Editing an antibody Fv against TrmB

Target, the sugar-specific transcriptional regulator TrmB from Haloferacales (possibly a single domain): MQQTVPTIEVPGELNSPAAKLVYLYLTTHDGASITDLQDGLEMKKISLYSILGTLSKRGFVRQDEERYHIAN

Starting Fv: VH: EVQLQQSGPELVKPGASVKISCKTSGYTSKSLSVYWVKQSLGKSLEWIGGNYSSKGDATYKQFFKGKATLTVDKSSSTAYMELRSLTSEDSAVYYCARWIYIDGRQSEFWGQGTSVTVSS VL: DIVMTQSQKFMSTSVGDRVSVTCKSSQNIVFVVAWYQQKPGQSPKALIYSADTRASGVPDHFTGSGSGTDFTLTISNVQSADLAEYFCQQKYDSPKTFGGGTKLEIK

A model of the two together, with the target as the first chain:
């Protein structure tokens, strides 16, 4: 079985593997809390907040209540 | 048009319980995520806890475990805080608040506050 | 619990001045801090989230800055309507604690 998802695009300007993982996770899920991201990606909270901050500043994600979403 | 309308002031005796309501309107989400804050006269804001999960589970500051019970009723879009075993130290204004994404930005909306006075 | 310290309880300023309210966290919280304005007799109003981003409808003379442990709310060209108490709050971890507040007085 082919597990390619060609319609999922990670912005090319995201050079960090960690940033790409966070973006991809949010693309494939209907929003995620910080806890969801910690559990799903096994990443430390401090790193996740740093990455989410950068992604938010660049317009790739938004936060609604306690959940982060892909912007647009 | 996002609004958080809290129940009215309470004047109660020591040892009693009070249940404050916070009815939300103007925004629909999968969960009713509301948090609560205590403000004693002339003092800072103190985070009590909140209902953050779609299941309605609550998270509390340790001091308020056993003092406060936070619940949500999704069918009426209303959050509740029950305070039990009241003492004069519980006299304060209590706020509900909600952090949401609206109009292309994050915004936070607060209820008008509910005054609780515990008389001797 | 993360402690948020606002070392200045009172500040006095004049209309047209520039004033900075500071807040220090007891640990690195990256930028996960919000600022609130509370006018006498009113509910708090969110001004800044994520350290430097203005909430919807907030005038641009309110500016947030800082990261890590040191955060600043700057009010440029102070107006008489800016008479209020200002609080920081960390949203990094539960309990999501507030600073002790800074009362801004306008002479």
């Amino acid at each position: 079985m082919q597990q390619t998802v060609p319609t999922i695009e990670v912005p090319g300007e995201l050079n960090s593997p960690a940033a790409k993982l966070v973006y991809l996770y949010l693309t494939t899920h209907d929003g995620a809390s910080i806890t969801d991201l910690q559990d799903g990606l096994e990443m430390k909270k401090i790193s996740l907040y740093s990455i989410l901050g950068t992604l938010s500043k660049r317009g790739f994600v938004r936060q609604d209540e306690e959940r982060y979403h892909i912007a647009n | 048009e996002v609004q958080l309308q809290q129940s009215g002031p309470e004047l109660v005796k020591p040892g009693a319980s009070v249940k404050i309501s916070c009815k939300t309107s103007g925004y629909t989400s999968k969960s009713l995520s509301v948090y609560w804050v205590k403000q004693s006269l002339g003092k800072s804001l103190e985070w009590i806890g909140g209902n953050y999960s779609s299941k309605g589970d609550a998270t509390y500051k340790q001091f308020f475990k056993g003092k406060a019970t936070l619940t949500v009723d999704k069918s009426s879009s209303t959050a509740y805080m029950e305070l039990r075993s009241l003492t004069s130290e519980d006299s304060a204004v209590y706020y509900c608040a909600r952090w949401i994404y609206i109009d292309g930005r994050q915004s936070e909306f607060w209820g008008q506050g509910t005054s609780v006075t515990v008389s001797s | 619990d993360i402690v948020m310290t606002q070392s200045q309880k009172f500040m006095s300023t004049s209309v047209g001045d520039r004033v900075s309210v500071t807040c220090k966290s007891s640990q690195n919280i990256v930028f996960v801090v919000a600022w609130y304005q509370q006018k006498p007799g009113q509910s708090p109003k969110a001004l800044i989230y994520s350290a430097d981003t203005r909430a919807s409808g907030v005038p641009d003379h309110f500016t947030g800055s800082g990261s890590g442990t040191d955060f600043t709310l700057t009010i440029s060209n102070v107006q008489s309507a800016d008479l209020a108490e200002y609080f920081c709050q960390q949203k990094y971890d539960s309990p999501k604690t507030f600073g002790g507040g800074t009362k801004l007085e306008i002479k």

Binder residues are marked HC (heavy chain) or LC (light chain) and numbered sequentially along each chain, not by an antibody scheme. Unmarked residues belong to the target. All structures and binding changes here come from computer prediction, and nothing is measured at the bench.

The site has two parts. The HC loops meet a strand-and-turn segment from Arg62 to Arg67, which contains the acidic run Asp64, Glu65 and Glu66. The LC loops cover a helix that presents Ile46 and Tyr49 between Lys45 and Lys57. Each step edits the best design so far, called the parent.

Step 1. Predicted affinity class for HC K30Q/HC W99L/LC D93E: compromised. In CDR-H3, HC Leu99 still rests against Glu65 but lacks the tryptophan's backbone-to-backbone hydrogen bond to it. HC Gln30 gives up a marginal contact with Asp30, and LC Glu93 keeps the salt bridge to Lys45. The missing backbone bond is a plausible cause, though no edit is isolated. The starting design remains the parent.

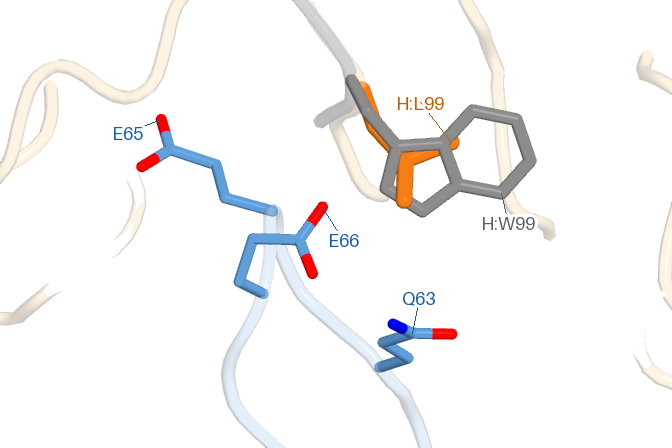
HC W99L near Gln63, Glu65 and Glu66, with the old side chain gray, the new one orange and target residues blue. In every panel, a dashed line is a polar contact in that particular model; the text counts only contacts that most of the models share.

Step 2. Variant HC S33D/HC W99F, outcome: predicted tighter than the parent. HC Phe99 loses the packing against Glu65 but keeps the backbone bond, suggesting that an aromatic ring supports this loop geometry better than leucine. In CDR-H1, HC Asp33 adds a backbone hydrogen bond to Glu65 and a salt bridge to Arg67, and HC Ser31 now also bonds to Arg67. These gains may outweigh placing a carboxylate beside Glu65. Both edits carry forward.

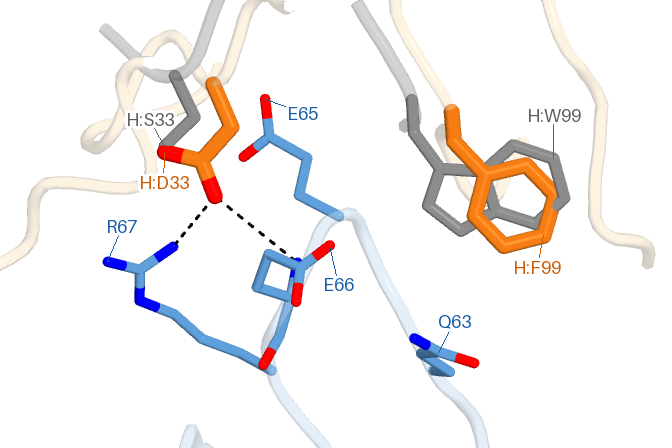
HC S33D/HC W99F with Gln63, Glu65, Glu66 and Arg67.

Step 3. In the model, HC S29G/LC D52S/LC Y92R appears to compromise binding severely. The complex has no reliable structure, so only the old contacts offer clues. HC Ser29 hydrogen-bonds to Glu65, LC Asp52 pairs with Lys57, and LC Tyr92 in CDR-L3 lies against Lys45, Ile46 and Tyr49. Removing an acid and adding an arginine plausibly suits this lysine-bearing helix poorly. The parent stays.

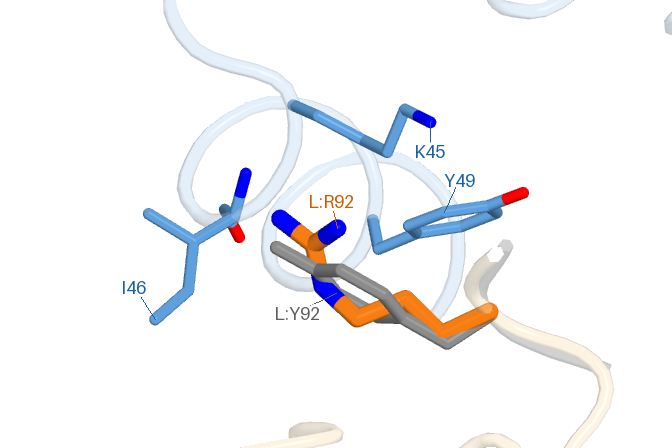
LC Y92R laid onto the parent's pose, beside Lys45, Ile46 and Tyr49.

Step 4. Flagging HC Q106F/LC K96R: predicted far looser than the parent. The Fv cannot be placed with confidence. Phenylalanine cannot make the side-chain hydrogen bond that HC Gln106 in CDR-H3 offers Gln63. Arginine keeps the charge of LC Lys96, but its bulkier tip may fit the Glu66 salt bridge less well. Either could be responsible, and neither is kept.

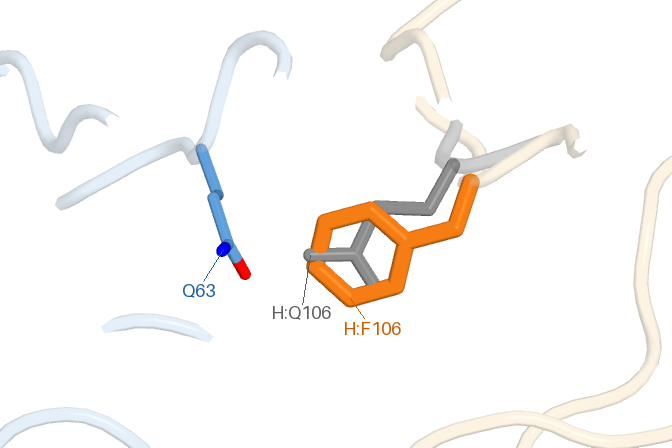
HC Q106F beside Gln63.

Step 5. If HC Y52W/LC Y92I is engineered into the parent, the target is expected to find it a much looser partner. No dependable binding mode emerges. Tryptophan may crowd the spot where HC Tyr52 in CDR-H2 meets Glu66. Isoleucine lacks the ring that LC Tyr92 spreads over the helix, as well as the hydroxyl that reaches the Ile46 backbone. Both edits are dropped.

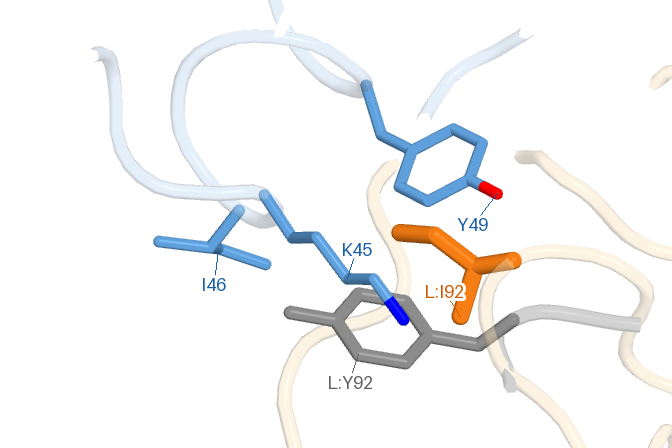
LC Y92I with Lys45, Ile46 and Tyr49.

Step 6. The binder with HC Y52F/LC F31H is a stronger predicted hit than the parent. HC Phe52 leans on Glu66 as tyrosine does, so the hydroxyl seems dispensable. In CDR-L1, LC Phe31 sits against Gly53, whereas histidine only grazes Tyr49, Ser50 and Gly53. HC Ser31 and HC Asp33 also lose their links to Arg67. The contacts do not explain the gain. Both edits carry forward.

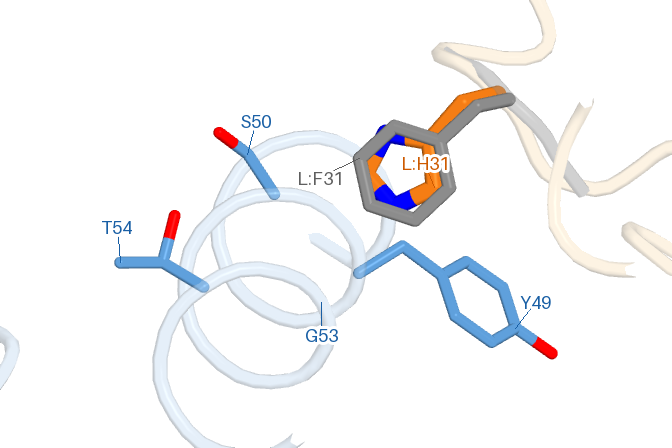
LC F31H with Tyr49, Ser50, Gly53 and Thr54.

Step 7. Predicted affinity class for HC I100L/HC Q106N/LC Y92F: improved. HC Leu100 keeps the contact with Glu65. The shorter HC Asn106 holds the Gln63 backbone but releases its side chain, and HC Phe99 now packs against Gln63. LC Phe92 still covers Lys45, Ile46 and Tyr49, trading hydrogen bonds with Ile46 and Tyr49 for a backbone bond to Lys45. These conservative changes may allow a closer fit, but credit cannot be assigned. All three enter the parent.

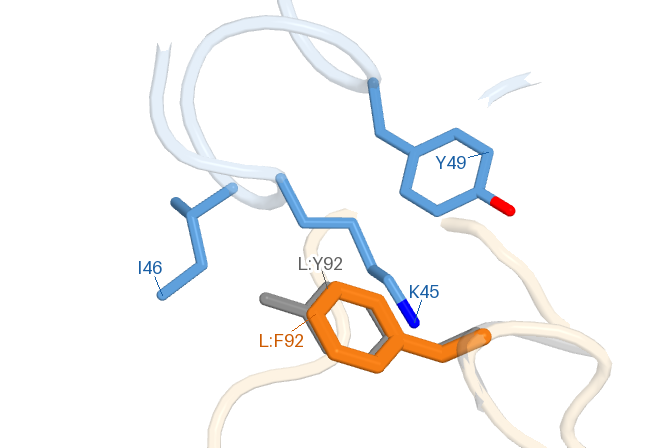
LC Y92F with Lys45, Ile46 and Tyr49.

Step 8. Variant HC L32N/HC R98Y/LC V30F, outcome: predicted far looser than the parent. Its placement is too uncertain to read new contacts. Tyrosine removes the charge that pairs HC Arg98 in CDR-H3 with Glu65. Phenylalanine may be too large where LC Val30 nestles among Ile46, Tyr49 and Ser50. HC Leu32 only brushes Glu65, though it could matter to loop shape. None is kept.

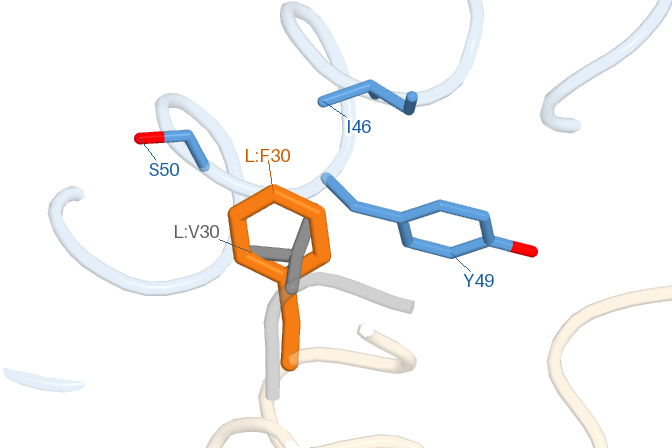
LC V30F with Ile46, Tyr49 and Ser50.

Step 9. In the model, HC S31T/HC S54D appears neutral for binding. HC Thr31 retains a hydroxyl and the hydrogen bond to Glu65. In CDR-H2, HC Ser54 only skims the target, while aspartate packs against and hydrogen-bonds to the target's Ser33. That new bond may do little more than repay the cost of shedding water. The parent stays.

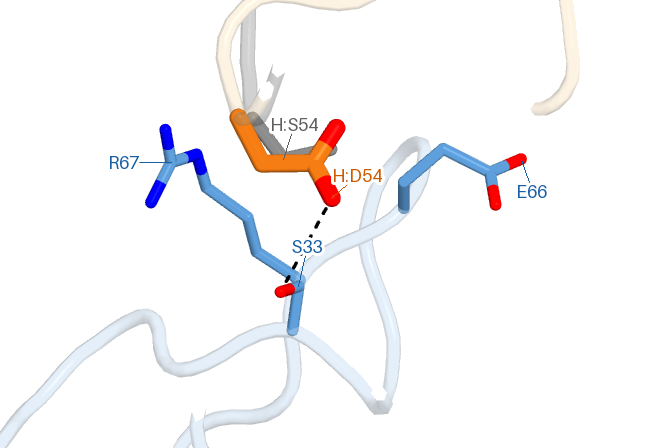
HC S54D with the target's Ser33, Glu66 and Arg67.

Step 10. Flagging HC Y27W/HC S53Y: probably indistinguishable from the parent in computed binding. HC Tyr27 hydrogen-bonds to Asp64 and HC Ser53 to Arg67, and neither larger replacement keeps a lasting contact. These polar links therefore seem to contribute little. The edits are not adopted.

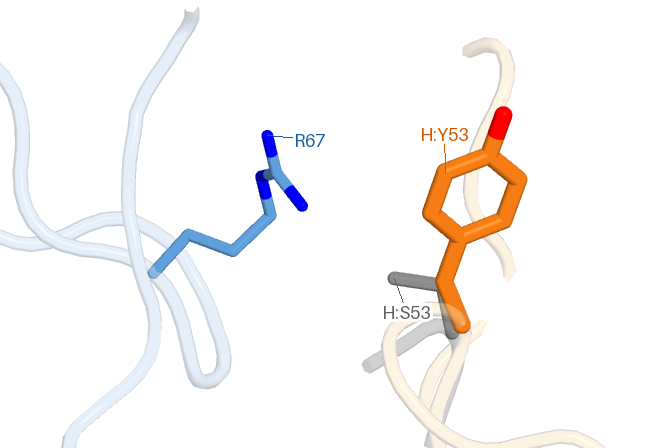
HC S53Y beside Arg67.

Step 11. With HC S54D/HC Y101W built in, the target is expected to find the binder an essentially unchanged partner. HC Asp54 again reaches the target's Ser33. In CDR-H3, HC Trp101 reproduces the tyrosine's packing against Arg62 and Asp64 and its backbone bond to Asp64, so either ring seems to serve. The parent stays.

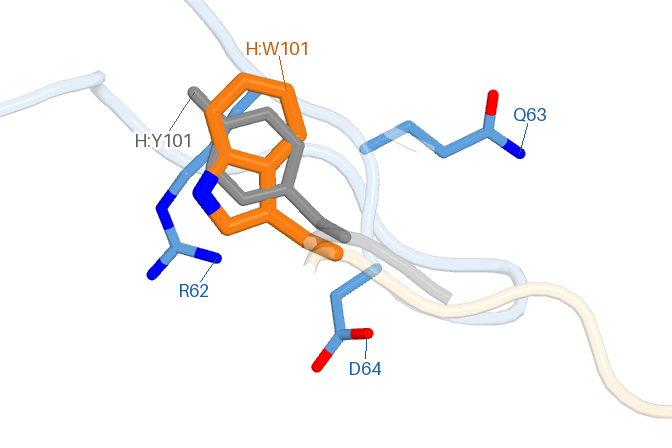
HC Y101W with Arg62, Gln63 and Asp64.

Step 12. The binder with HC Y101N/LC D52E/LC F92Y is a weaker predicted hit than the parent. HC Asn101 holds Asp64 and adds a bond to the Gln63 backbone, but no longer covers Arg62. LC Glu52 keeps the Lys57 salt bridge, LC Tyr92 returns to its earlier contacts, and HC Ser53 loses a hydrogen bond to Arg67. Losing the ring on Arg62 may be costly, as may undoing part of step 7. All three edits are dropped.

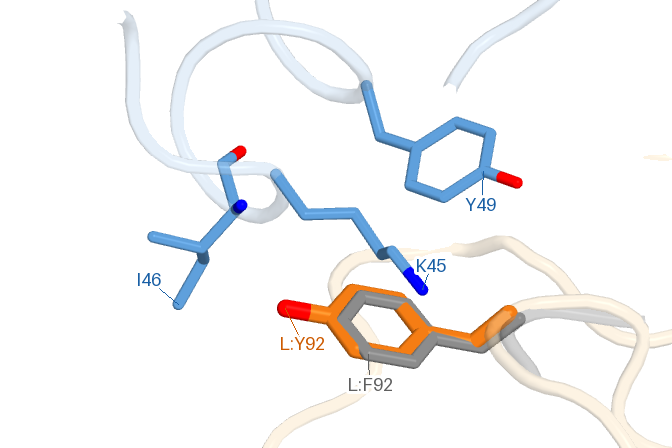
LC F92Y with Lys45, Ile46 and Tyr49.

Step 13. Predicted affinity class for HC T28N/HC S31T: about unaltered. HC position 28 in CDR-H1 has no persistent target contact with either side chain, and HC Thr31 again preserves the bond to Glu65. HC Ser53 loses its backbone bond to Arg67 at no evident cost, consistent with step 10. The parent stays.

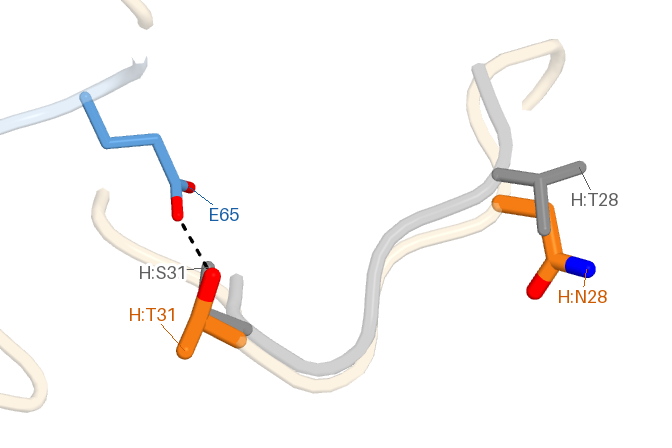
HC T28N/HC S31T with Glu65.

Step 14. Variant HC F52L/HC S53T, outcome: predicted roughly on par with the parent. HC Leu52 takes over the contact with Glu66, suggesting that a ring is optional here. HC Thr53 only grazes Arg67, to which serine hydrogen-bonds. Elsewhere, HC Ser29 gains a bond to Glu65 and LC His31 slips off Gly53, so small changes may cancel. Neither edit is kept.

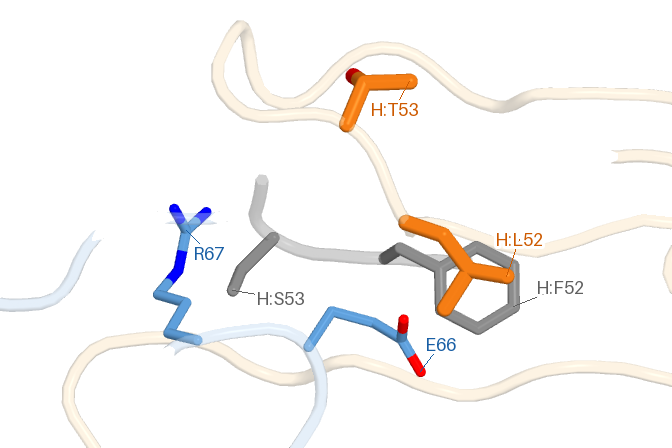
HC F52L/HC S53T with Glu66 and Arg67.

Step 15. In the model, HC S31H/HC L32R appears to leave binding about the same. HC His31 exchanges the serine's Glu65 bond for packing and a hydrogen bond with Arg67, while HC Arg32, like leucine, hardly reaches Glu65. HC Ser29 gains a bond to Glu65 and HC Asp33 to the Glu66 backbone, and HC Ser53 loses its backbone bond to Arg67. The polar network seems to rearrange without net benefit. The parent stays.

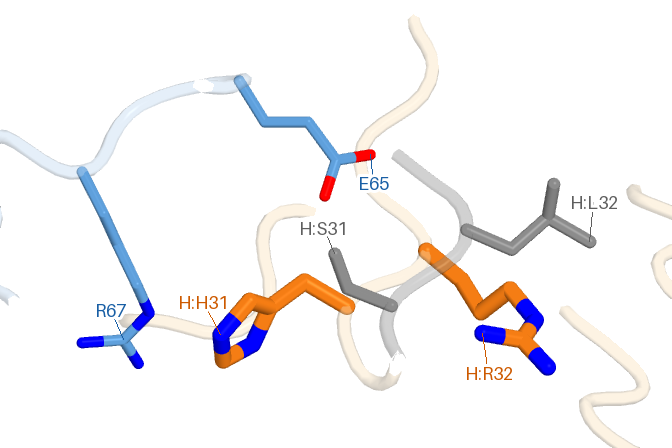
HC S31H/HC L32R with Glu65 and Arg67.

The best design is the one from step 7, predicted to bind far better than the start. It carries HC S33D/Y52F/W99F/I100L/Q106N and LC F31H/Y92F.

Final Fv: VH: EVQLQQSGPELVKPGASVKISCKTSGYTSKSLDVYWVKQSLGKSLEWIGGNFSSKGDATYKQFFKGKATLTVDKSSSTAYMELRSLTSEDSAVYYCARFLYIDGRNSEFWGQGTSVTVSS VL: DIVMTQSQKFMSTSVGDRVSVTCKSSQNIVHVVAWYQQKPGQSPKALIYSADTRASGVPDHFTGSGSGTDFTLTISNVQSADLAEYFCQQKFDSPKTFGGGTKLEIK

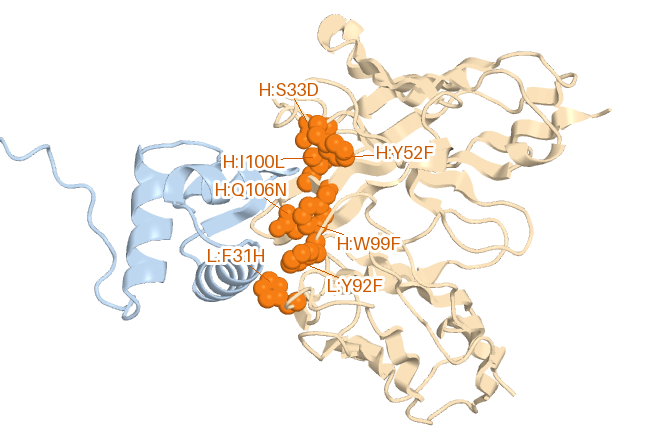
The final complex, with the target pale blue, the binder pale orange and side chains that differ from the start as orange spheres.

Because every step combines edits, what this target wants at any one position is an inference. Along the acidic segment, the predictions favor positive partners: HC Arg98 for Glu65, and HC Lys55 and LC Lys96 for Glu66. They also favor a CDR-H3 that hydrogen-bonds through its backbone, with phenylalanine at HC 99, an aliphatic residue at HC 100 and an aromatic ring at HC 101, plus a side-chain amide at HC 106. Phenylalanine or leucine suits HC 52, and aspartate is accommodated at HC 33. HC 27, 28, 31, 32, 53 and 54 accept substitutions without evident gain.

On the helix, the predictions favor phenylalanine at LC 92, compact valine at LC 30, and acids at LC 52 and LC 93 facing Lys57 and Lys45. Histidine suits LC 31, where in the final model it bonds to the Tyr49 backbone and rests on Gly53. The changes to avoid are those seen in designs predicted to bind worse: removing the rings at HC 99, HC 101 or LC 92, neutralizing HC Arg98 or LC Asp52, and adding bulk at HC 52, HC 106, LC 30 or LC 96.